# A helical minibinder against a COQ9 family protein

The binder covers a largely helical surface on a COQ9 family protein from Rickettsiales. At its center is a target helix whose glycines leave room for side chains to lie close. Aromatic residues cluster on one side, and a helix carrying both charged and hydrophobic residues runs along the other.

Target sequence: MTENIEDLKKKILFSVLEILPYEKFDGNIISKACKNINIQKEYSNLLFPNGRIEVLEFFRDYIDEIMLRRINKELVNIKSITAKIYESIKIRLEILDIHRIIIPKIISFYSMPWNHFKLYPYTWKSMNLIWRIAGGDKSTDFNYYTKRGLLTGVYWSTIVYWLQDESLNYQSTHDFLQRELNLIVKIGIKLANK

The binder has 87 residues and meets this surface with its helices 1 and 3.

Starting sequence: SKRKLTKEEQQIKNDILGVLFAITFAGIGYYFMEGKDKVSDKELKEIKDILDELEKIAEEIKKIVPDDDLMLNRYLNILYKFKDELN

Modelled complex:
């Protein structure tokens, strides 16, 4: 037993992601993932005591980690707030595309009545990271919560659009995202100038 | 049976739904992050009135799209659950 807790949680996460195309995302998924990689099922309760919610939060944090590294490396010279948000969400979609086949199961989980409001805090952290990196907090045009709410809505509509996009390299999704960001900026400017 | 939307009509429909998503999530953000106890009766009424207008727009879109339109169905799921929370 030479692995730290973080490495073990990652192995279990990747096993969940590997079997999810063929399994239900139910209360047994983490135990099945442990079995798939020859880990005792007691580790499912030990490392993920809150179950599927905690696995999804760990998945989000994993995606956020990769996203932040790529933003910091690839987008350092972008000065426009809107352009940086656009490119940041594109990077996130590229990262998520590796796991595209299981995203509908995540959406279905959050569509259930007892889970539906957990979707907002689940994505809030990621949208907050994007806003902070883009420098949007230096502007006071929208309040703190409204900025993150608008972006969360644009993000989820873009995810839904993306899941049915058959265009080459998801060009239609990128165009949709750009139009949506432009629209919410225009709406914000008009409300501020009223 | 409903006619098939043109590519341009589909783009406009999706762009409208994207704005509805953004406004609805802005309302969700305000309501939950300010805390339910801190939202005044006046503010709650304003949120409800806005959601009623968004519902009217979404219902007009429903008349012209297939019943299995993914963008609309996902939006309506979020909209109606937020309206239920406010009751």
């Amino acid at each position: 037993m030479t692995e730290n807790i973080e490495d073990l949680k990652k192995k279990i996460l990747f096993s969940v992601l590997e079997i999810l195309p063929y399994e239900k995302f139910d209360g047994n998924i983490i135990s099945k993932a442990c079995k798939n990689i020859n880990i005792q099922k007691e580790y499912s309760n030990l490392l993920f005591p809150n179950g599927r919610i905690e696995v999804l939060e760990f998945f989000r944090d994993y995606i956020d980690e990769i996203m932040l590294r790529r933003i910091n490396k690839e987008l350092v010279n972008i000065k426009s707030i809107t352009a940086k948000i656009y490119e940041s969400i594109k990077i996130r979609l590229e990262i998520l595309d590796i796991h595209r086949i299981i995203i509908p199961k995540i959406i279905s989980f959050y569509s259930m009545p007892w889970n539906h409001f957990k979707l907002y805090p689940y994505t809030w952290k990621s949208m907050n990271l994007i806003w902070r990196i883009a420098g949007g907090d230096k502007s006071t045009d929208f309040n703190y919560y409204t900025k993150r709410g608008l972006l969360t809505g644009v993000y989820w509509s873009t995810i839904v659009y993306w899941l049915q996009d058959e265009s080459l390299n998801y060009q239609s999704t990128h165009d949709f995202l750009q139009r949506e960001l432009n629209l919410i900026v225009k709406i914000g400017i008009k409300l501020a100038n009223k | 049976s409903k006619r098939k939307l043109t590519k341009e009509e589909q783009q406009i429909k999706n762009d409208i739904l994207g704005v509805l998503f953004a406004i609805t999530f802005a309302g969700i953000g305000y309501y939950f992050m300010e805390g339910k106890d801190k939202v005044s009766d006046k503010e709650l009424k304003e949120i409800k009135d806005i959601l009623d207008e968004l519902e009217k727009i979404a219902e007009e879109i429903k008349k012209i799209v297939p019943d299995d339109d993914l963008m609309l169905n996902r939006y309506l799921n979020i909209l109606y659950k937020f309206k239920d929370e406010l009751n």

All structures and binding effects here come from computation, not measurement. Each design is made from, and compared with, the template: the best sequence so far, initially the starting one.

## The middle of the interface

Modeling suggests that, with G18N, the binder loses much of its affinity. Its Gly18, on helix 1, just grazes the target's Ser157, Phe176 and Glu180. With asparagine there, no reliable binding arrangement emerges, probably because the helices pass too close to admit the side chain.

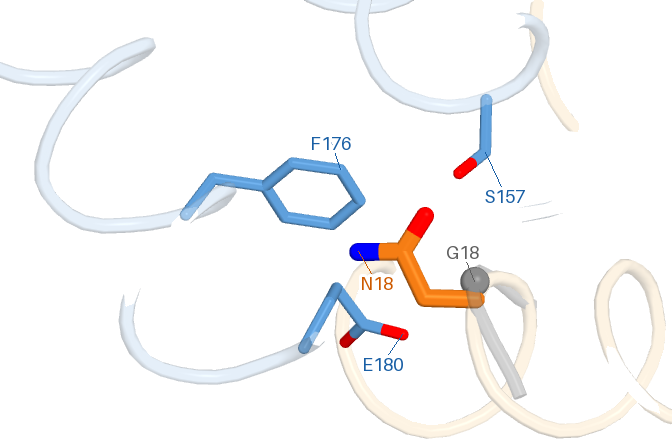
G18N overlaid on the template's pose near target Ser157, Phe176 and Glu180, with the old residue gray, the new one orange and target residues blue. In every panel, a dashed line is a polar contact in that particular model; some don't hold up in repeat predictions, and the text doesn't count them.

In our computational screen, M71L is predicted to leave binding about unchanged. Met71, on binder helix 3, rests against the target's Val160, Tyr161 and Phe176. Leucine keeps Val160 and trades the aromatic contacts for Ser157, apparently a fair exchange between hydrophobic side chains of similar size. The template keeps methionine.

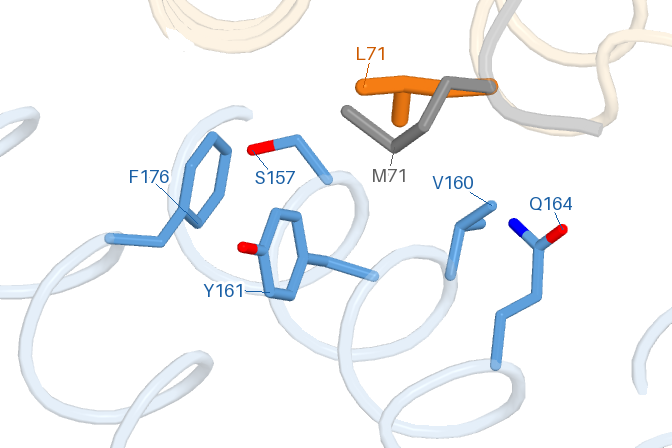
M71L with target Ser157, Val160, Tyr161, Gln164 and Phe176.

Engagement of the target by the A22W, F25G variant is predicted to wane sharply. Binder Ala22 sits against target Leu150, while binder Phe25 spreads across the target's Leu119, Tyr120, Thr152, Gly153 and Trp156. The variant cannot be placed with confidence. Tryptophan may crowd a tight spot and glycine may empty a filled one, but their effects cannot be separated.

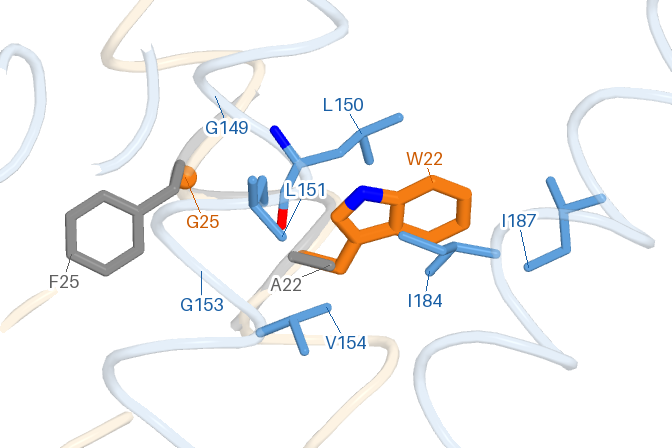
A22W and F25G overlaid on the template's pose, with target Gly149, Leu150, Gly153, Val154, Ile184 and Ile187.

## The polar edges

Modeling suggests that the binder retains its affinity with E85H. Glutamate and histidine at this helix 3 position both lean on target Phe117, so the negative charge seems dispensable. The mutation is not kept.

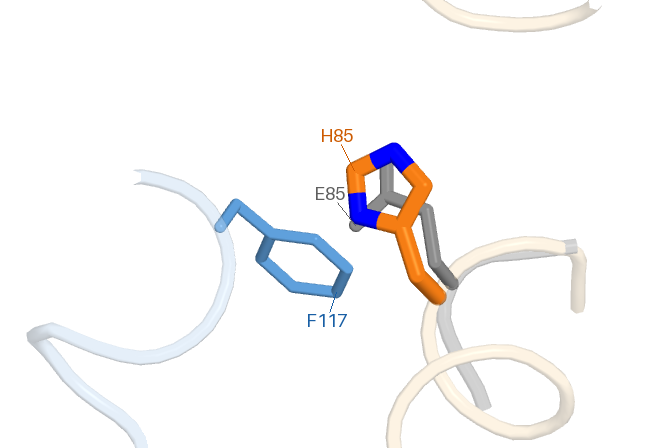
E85H beside target Phe117.

In our screen, D15F with K81W is predicted to weaken binding greatly. Binder Asp15 forms a salt bridge with target Arg179, although it also lies near the like-charged Glu180. Binder Lys81 hydrogen-bonds to the backbone of target Ser111 and touches His116. Bulky aromatics remove both charges, and no dependable complex results; either mutation could be responsible.

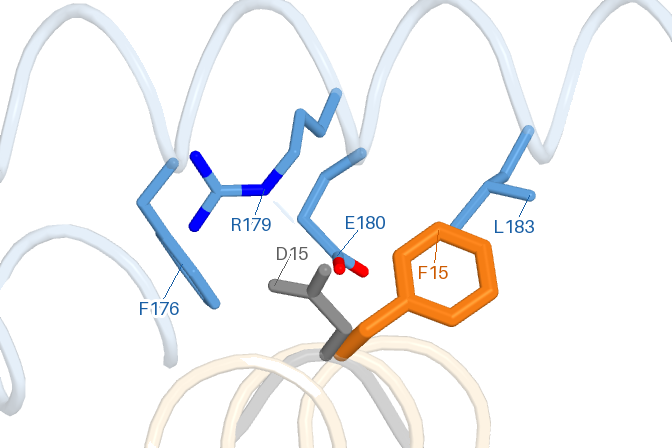
D15F overlaid on the template's pose, with target Phe176, Arg179, Glu180 and Leu183.

## Around the target's Phe176 and Glu180

Engagement by the G18Y variant is expected to fall steeply. Where the binder's glycine skims target Ser157, Phe176 and Glu180, tyrosine yields no credible pose. Since a modest amide and a large ring fare alike, lack of space is the likeliest cause.

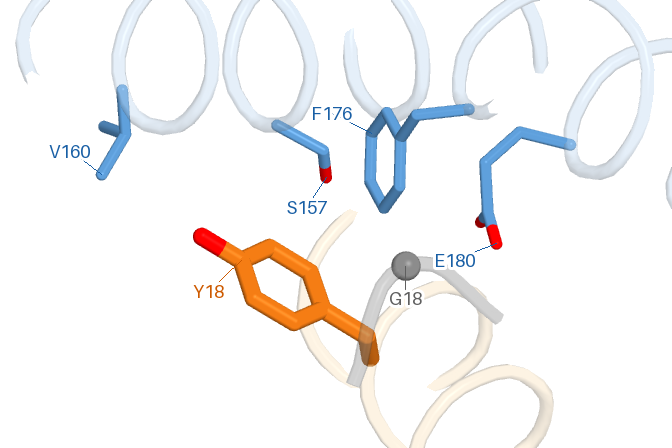
G18Y with target Ser157, Val160, Phe176 and Glu180.

Modeling suggests that M71I costs the binder much of its affinity. Isoleucine still meets target Val160 and Tyr161 but loses Phe176. That loss alone does not explain the result, because leucine loses it too. Isoleucine branches next to the backbone, and that shape may fit this helical site poorly.

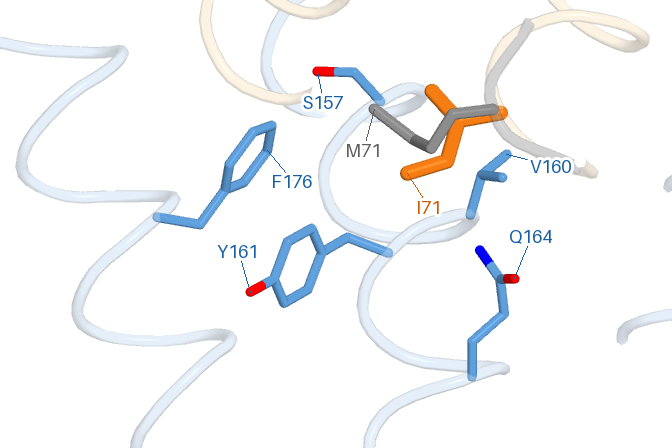
M71I with target Ser157, Val160, Tyr161, Gln164 and Phe176.

Our screen predicts little change in binding from Q10K with V19A. Binder position 10 makes no lasting target contact as either residue. At binder position 19, alanine gives up valine's packing against target Leu183 but preserves the hydrogen bond to Glu180, which uses the backbone. The starting sequence remains the template.

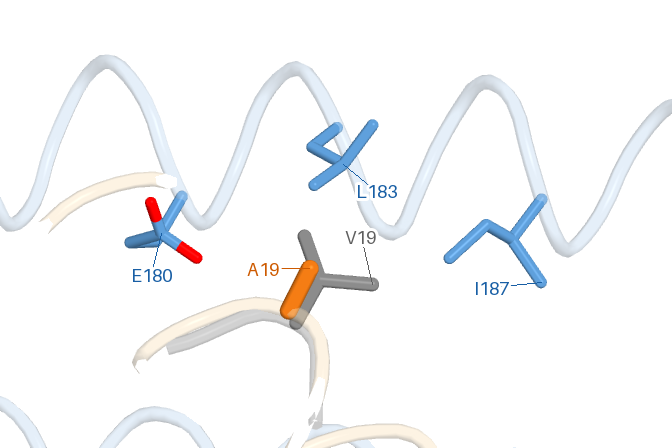
V19A with target Glu180, Leu183 and Ile187.

## Helix 1 and the aromatic cluster

Engagement by the I28T variant is predicted to intensify. Binder Ile28 lies against target Tyr120, which the smaller threonine hardly reaches. Meanwhile, the backbones of binder Phe25 and Gly29 gain hydrogen bonds to Tyr120, and binder Phe21 meets target Trp156, while binder Phe32 and Glu85 leave target Phe117. The benefit may come from this resettling more than from any contact of threonine itself. This design becomes the template.

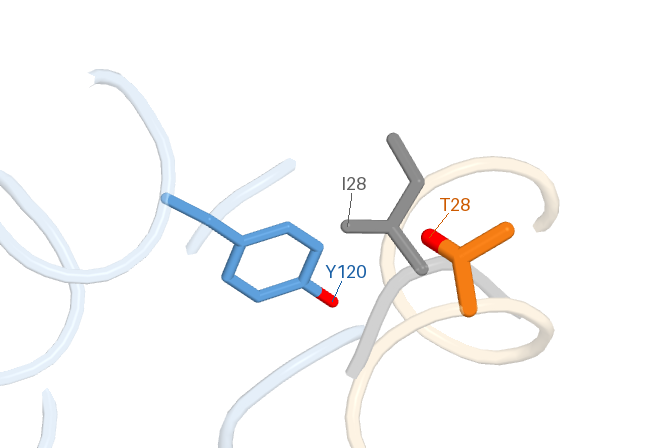
I28T beside target Tyr120.

Modeling suggests that, with G29F and E34K, the binder gains affinity. Its Gly29 offers only a backbone hydrogen bond to target Tyr120, whereas phenylalanine nestles among the target's Tyr120, Trp124, Arg148, Gly149 and Thr152. Binder Lys34 stays against target Tyr145 but lacks glutamate's hydrogen bond to it. Nearby, among other shifts, binder Phe25 loses its bond to Tyr120 and picks up target Leu119, and binder Ala26 reaches target Thr146. Burying a ring over a glycine, among aromatic neighbors, plausibly drives the gain, though neither mutation is tested alone. Both join the template.

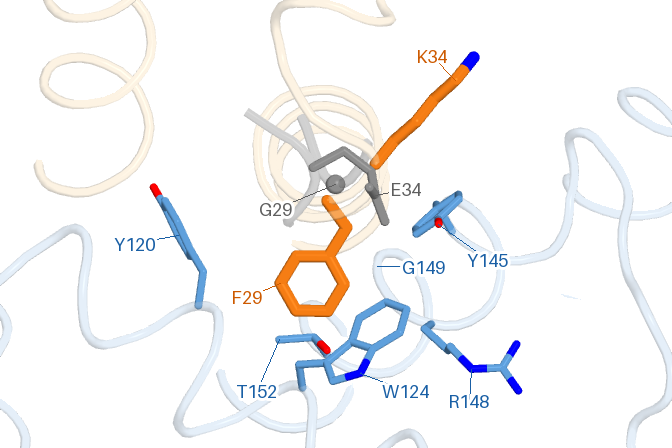
G29F and E34K with target Tyr120, Trp124, Tyr145, Arg148, Gly149 and Thr152.

## The rim along both binder helices

In our screen, R74Y is predicted to leave binding much as it is. Binder Arg74 lies along target Ile107 and Val160 and hydrogen-bonds to Ser111. Tyrosine preserves the packing without the bond, suggesting that the bond adds little. The template keeps arginine.

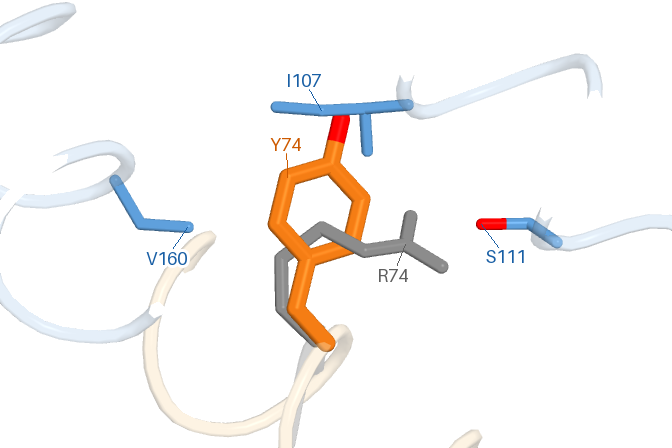
R74Y with target Ile107, Ser111 and Val160.

Engagement by the K34Y variant is expected to persist essentially unchanged. Like lysine, tyrosine rests on target Tyr145. It also reaches target Asp141, while binder Met71 loses target Tyr161. The changes bring no net benefit, and lysine stays.

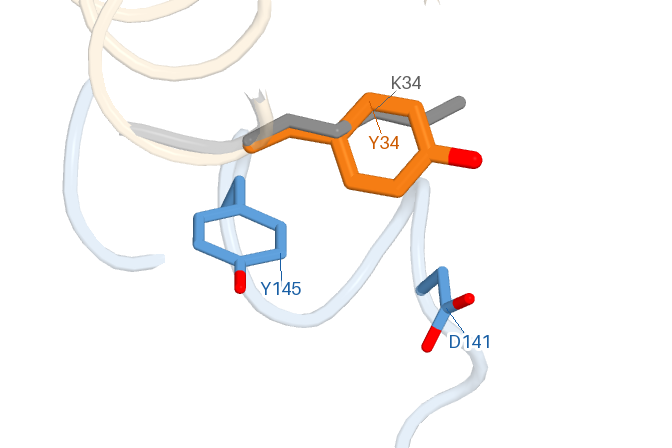
K34Y with target Asp141 and Tyr145.

Modeling suggests that the binder keeps its affinity with R74S and N77L. Serine gives up arginine's contacts, only brushing target Val160. Leucine settles against target Ser111, which binder Asn77 scarcely touches, and binder Lys81 loses its bond to Ser111 and its contact with target Pro113. Either leucine compensates or these rim contacts matter little. Neither mutation is kept.

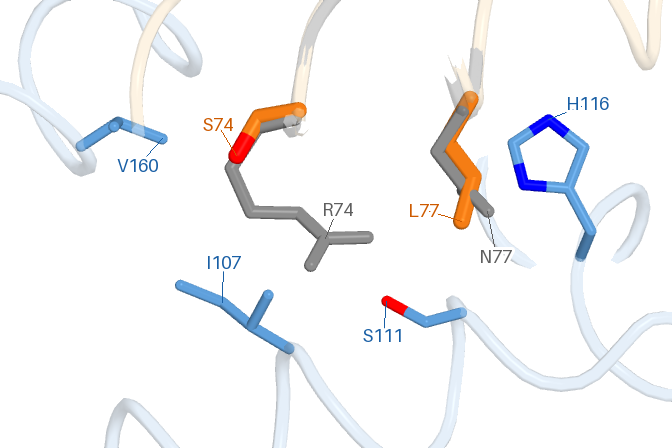
R74S and N77L with target Ile107, Ser111, His116 and Val160.

Our screen predicts that N14Y with D15R weakens binding severely. In the template, Asn14 rests on target Tyr161 and Asp15 pairs with target Arg179; the variant finds no convincing placement. Arginine would replace that attraction with repulsion, and tyrosine may be too large. Both designs that replace Asp15 fare badly, but each carries another mutation.

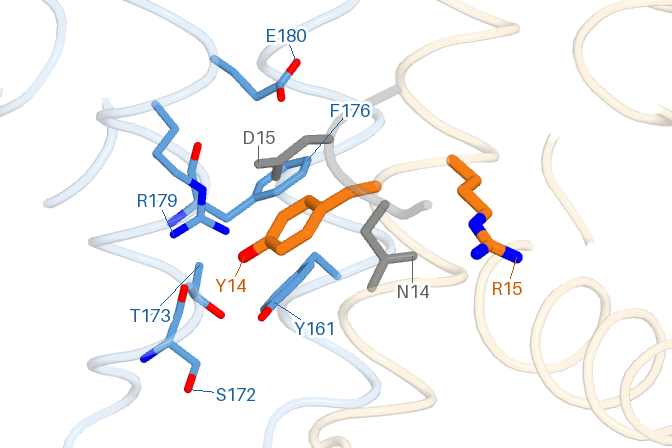
N14Y and D15R overlaid on the template's pose, with target Tyr161, Phe176, Arg179 and Glu180.

## Between the target's Tyr120 and Tyr145

Engagement by the F25L, F29L variant is predicted to wane greatly. The binder's two rings cover target Gly149 and Gly153 and contact Tyr120, Trp124 and Trp156. With leucines the binder shifts: its Leu25 has no stable partner, its Leu29 meets target Pro113 instead, and its Ala26 and Tyr30 leave target Thr146. Hydrophobicity alone seems insufficient, and at least one position probably needs a broad, flat ring.

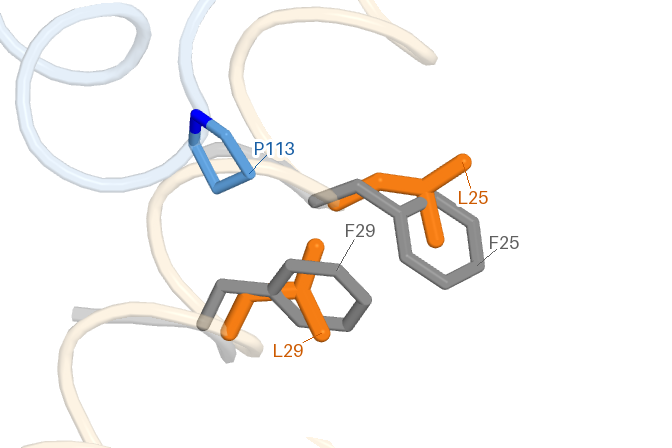
F25L and F29L, with the template overlaid on the variant's pose near target Pro113.

Modeling suggests that affinity holds steady with T28I and M33L. Both residues at binder position 28 touch target Tyr120. Binder Leu33 keeps methionine's contacts with target Trp124 and Tyr145 but drops Tyr120 and Pro121, while binder Phe29 gains target Thr123 and Tyr145. Threonine's earlier advantage may depend on its neighbors, or leucine may offset its removal. The template is unchanged.

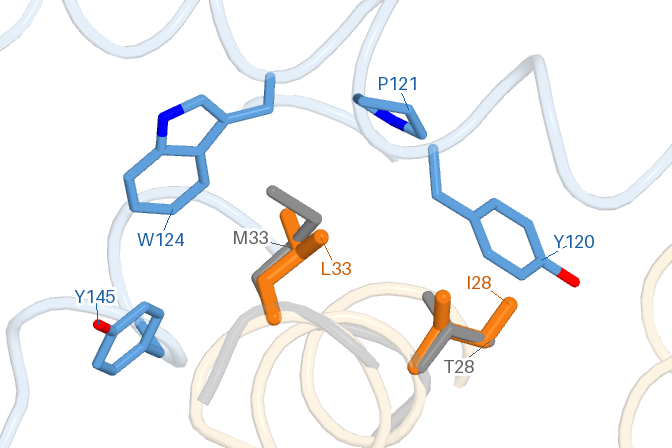
T28I and M33L with target Tyr120, Pro121, Trp124 and Tyr145.

In our screen, Y30V is predicted to make little difference to binding. Binder Tyr30 lies against target Phe142 and Thr146, whereas valine only skims Tyr145 and Thr146. This ring evidently contributes little, but valine offers no advantage and is not kept.

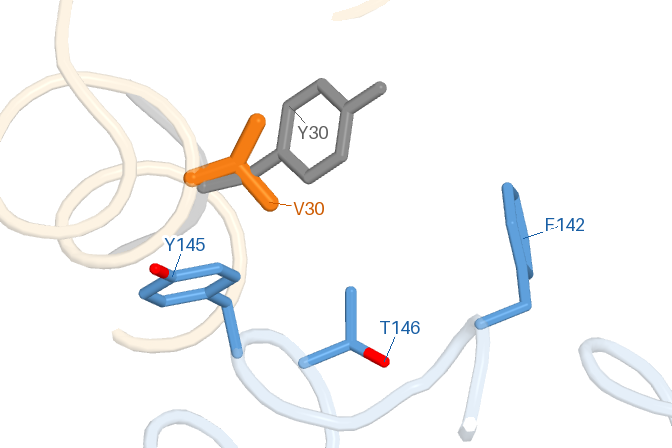
Y30V with target Phe142, Tyr145 and Thr146.

## The whole interface

The best design carries I28T, G29F and E34K. It is predicted to bind far better than the starting sequence, with a confidently modeled interface.

Final sequence: SKRKLTKEEQQIKNDILGVLFAITFAGTFYYFMKGKDKVSDKELKEIKDILDELEKIAEEIKKIVPDDDLMLNRYLNILYKFKDELN

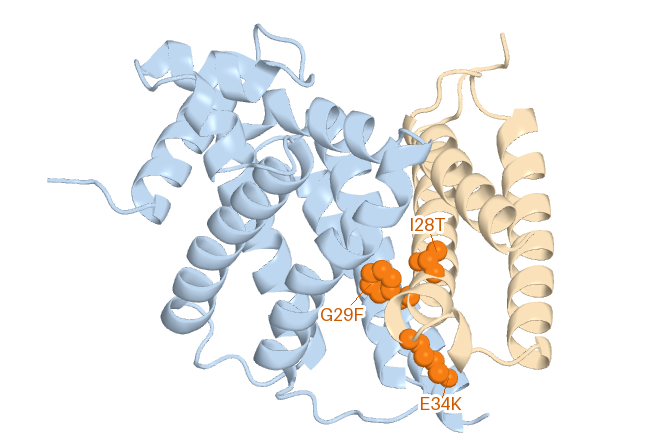
The final complex, with the target pale blue, the binder pale orange and the side chains that differ from the start as orange spheres.

The predictions favor a binder whose helix 1 lays phenylalanines at positions 25 and 29 over the target's Gly149 and Gly153, among its aromatic residues. They favor glycine at binder position 18 and methionine or leucine at 71, against target Val160. Threonine at binder position 28 helps in at least one setting. Paired mutations suggest, less firmly, keeping a small residue at 22 and aspartate at 15, opposite target Arg179.

Binder positions 10, 19, 30, 33, 34, 74, 77 and 85 appear more forgiving of the substitutions tried. The predictions argue against added bulk at 18, isoleucine at 71 and replacing both central rings with leucine, and, more tentatively, against giving up the salt bridge at 15.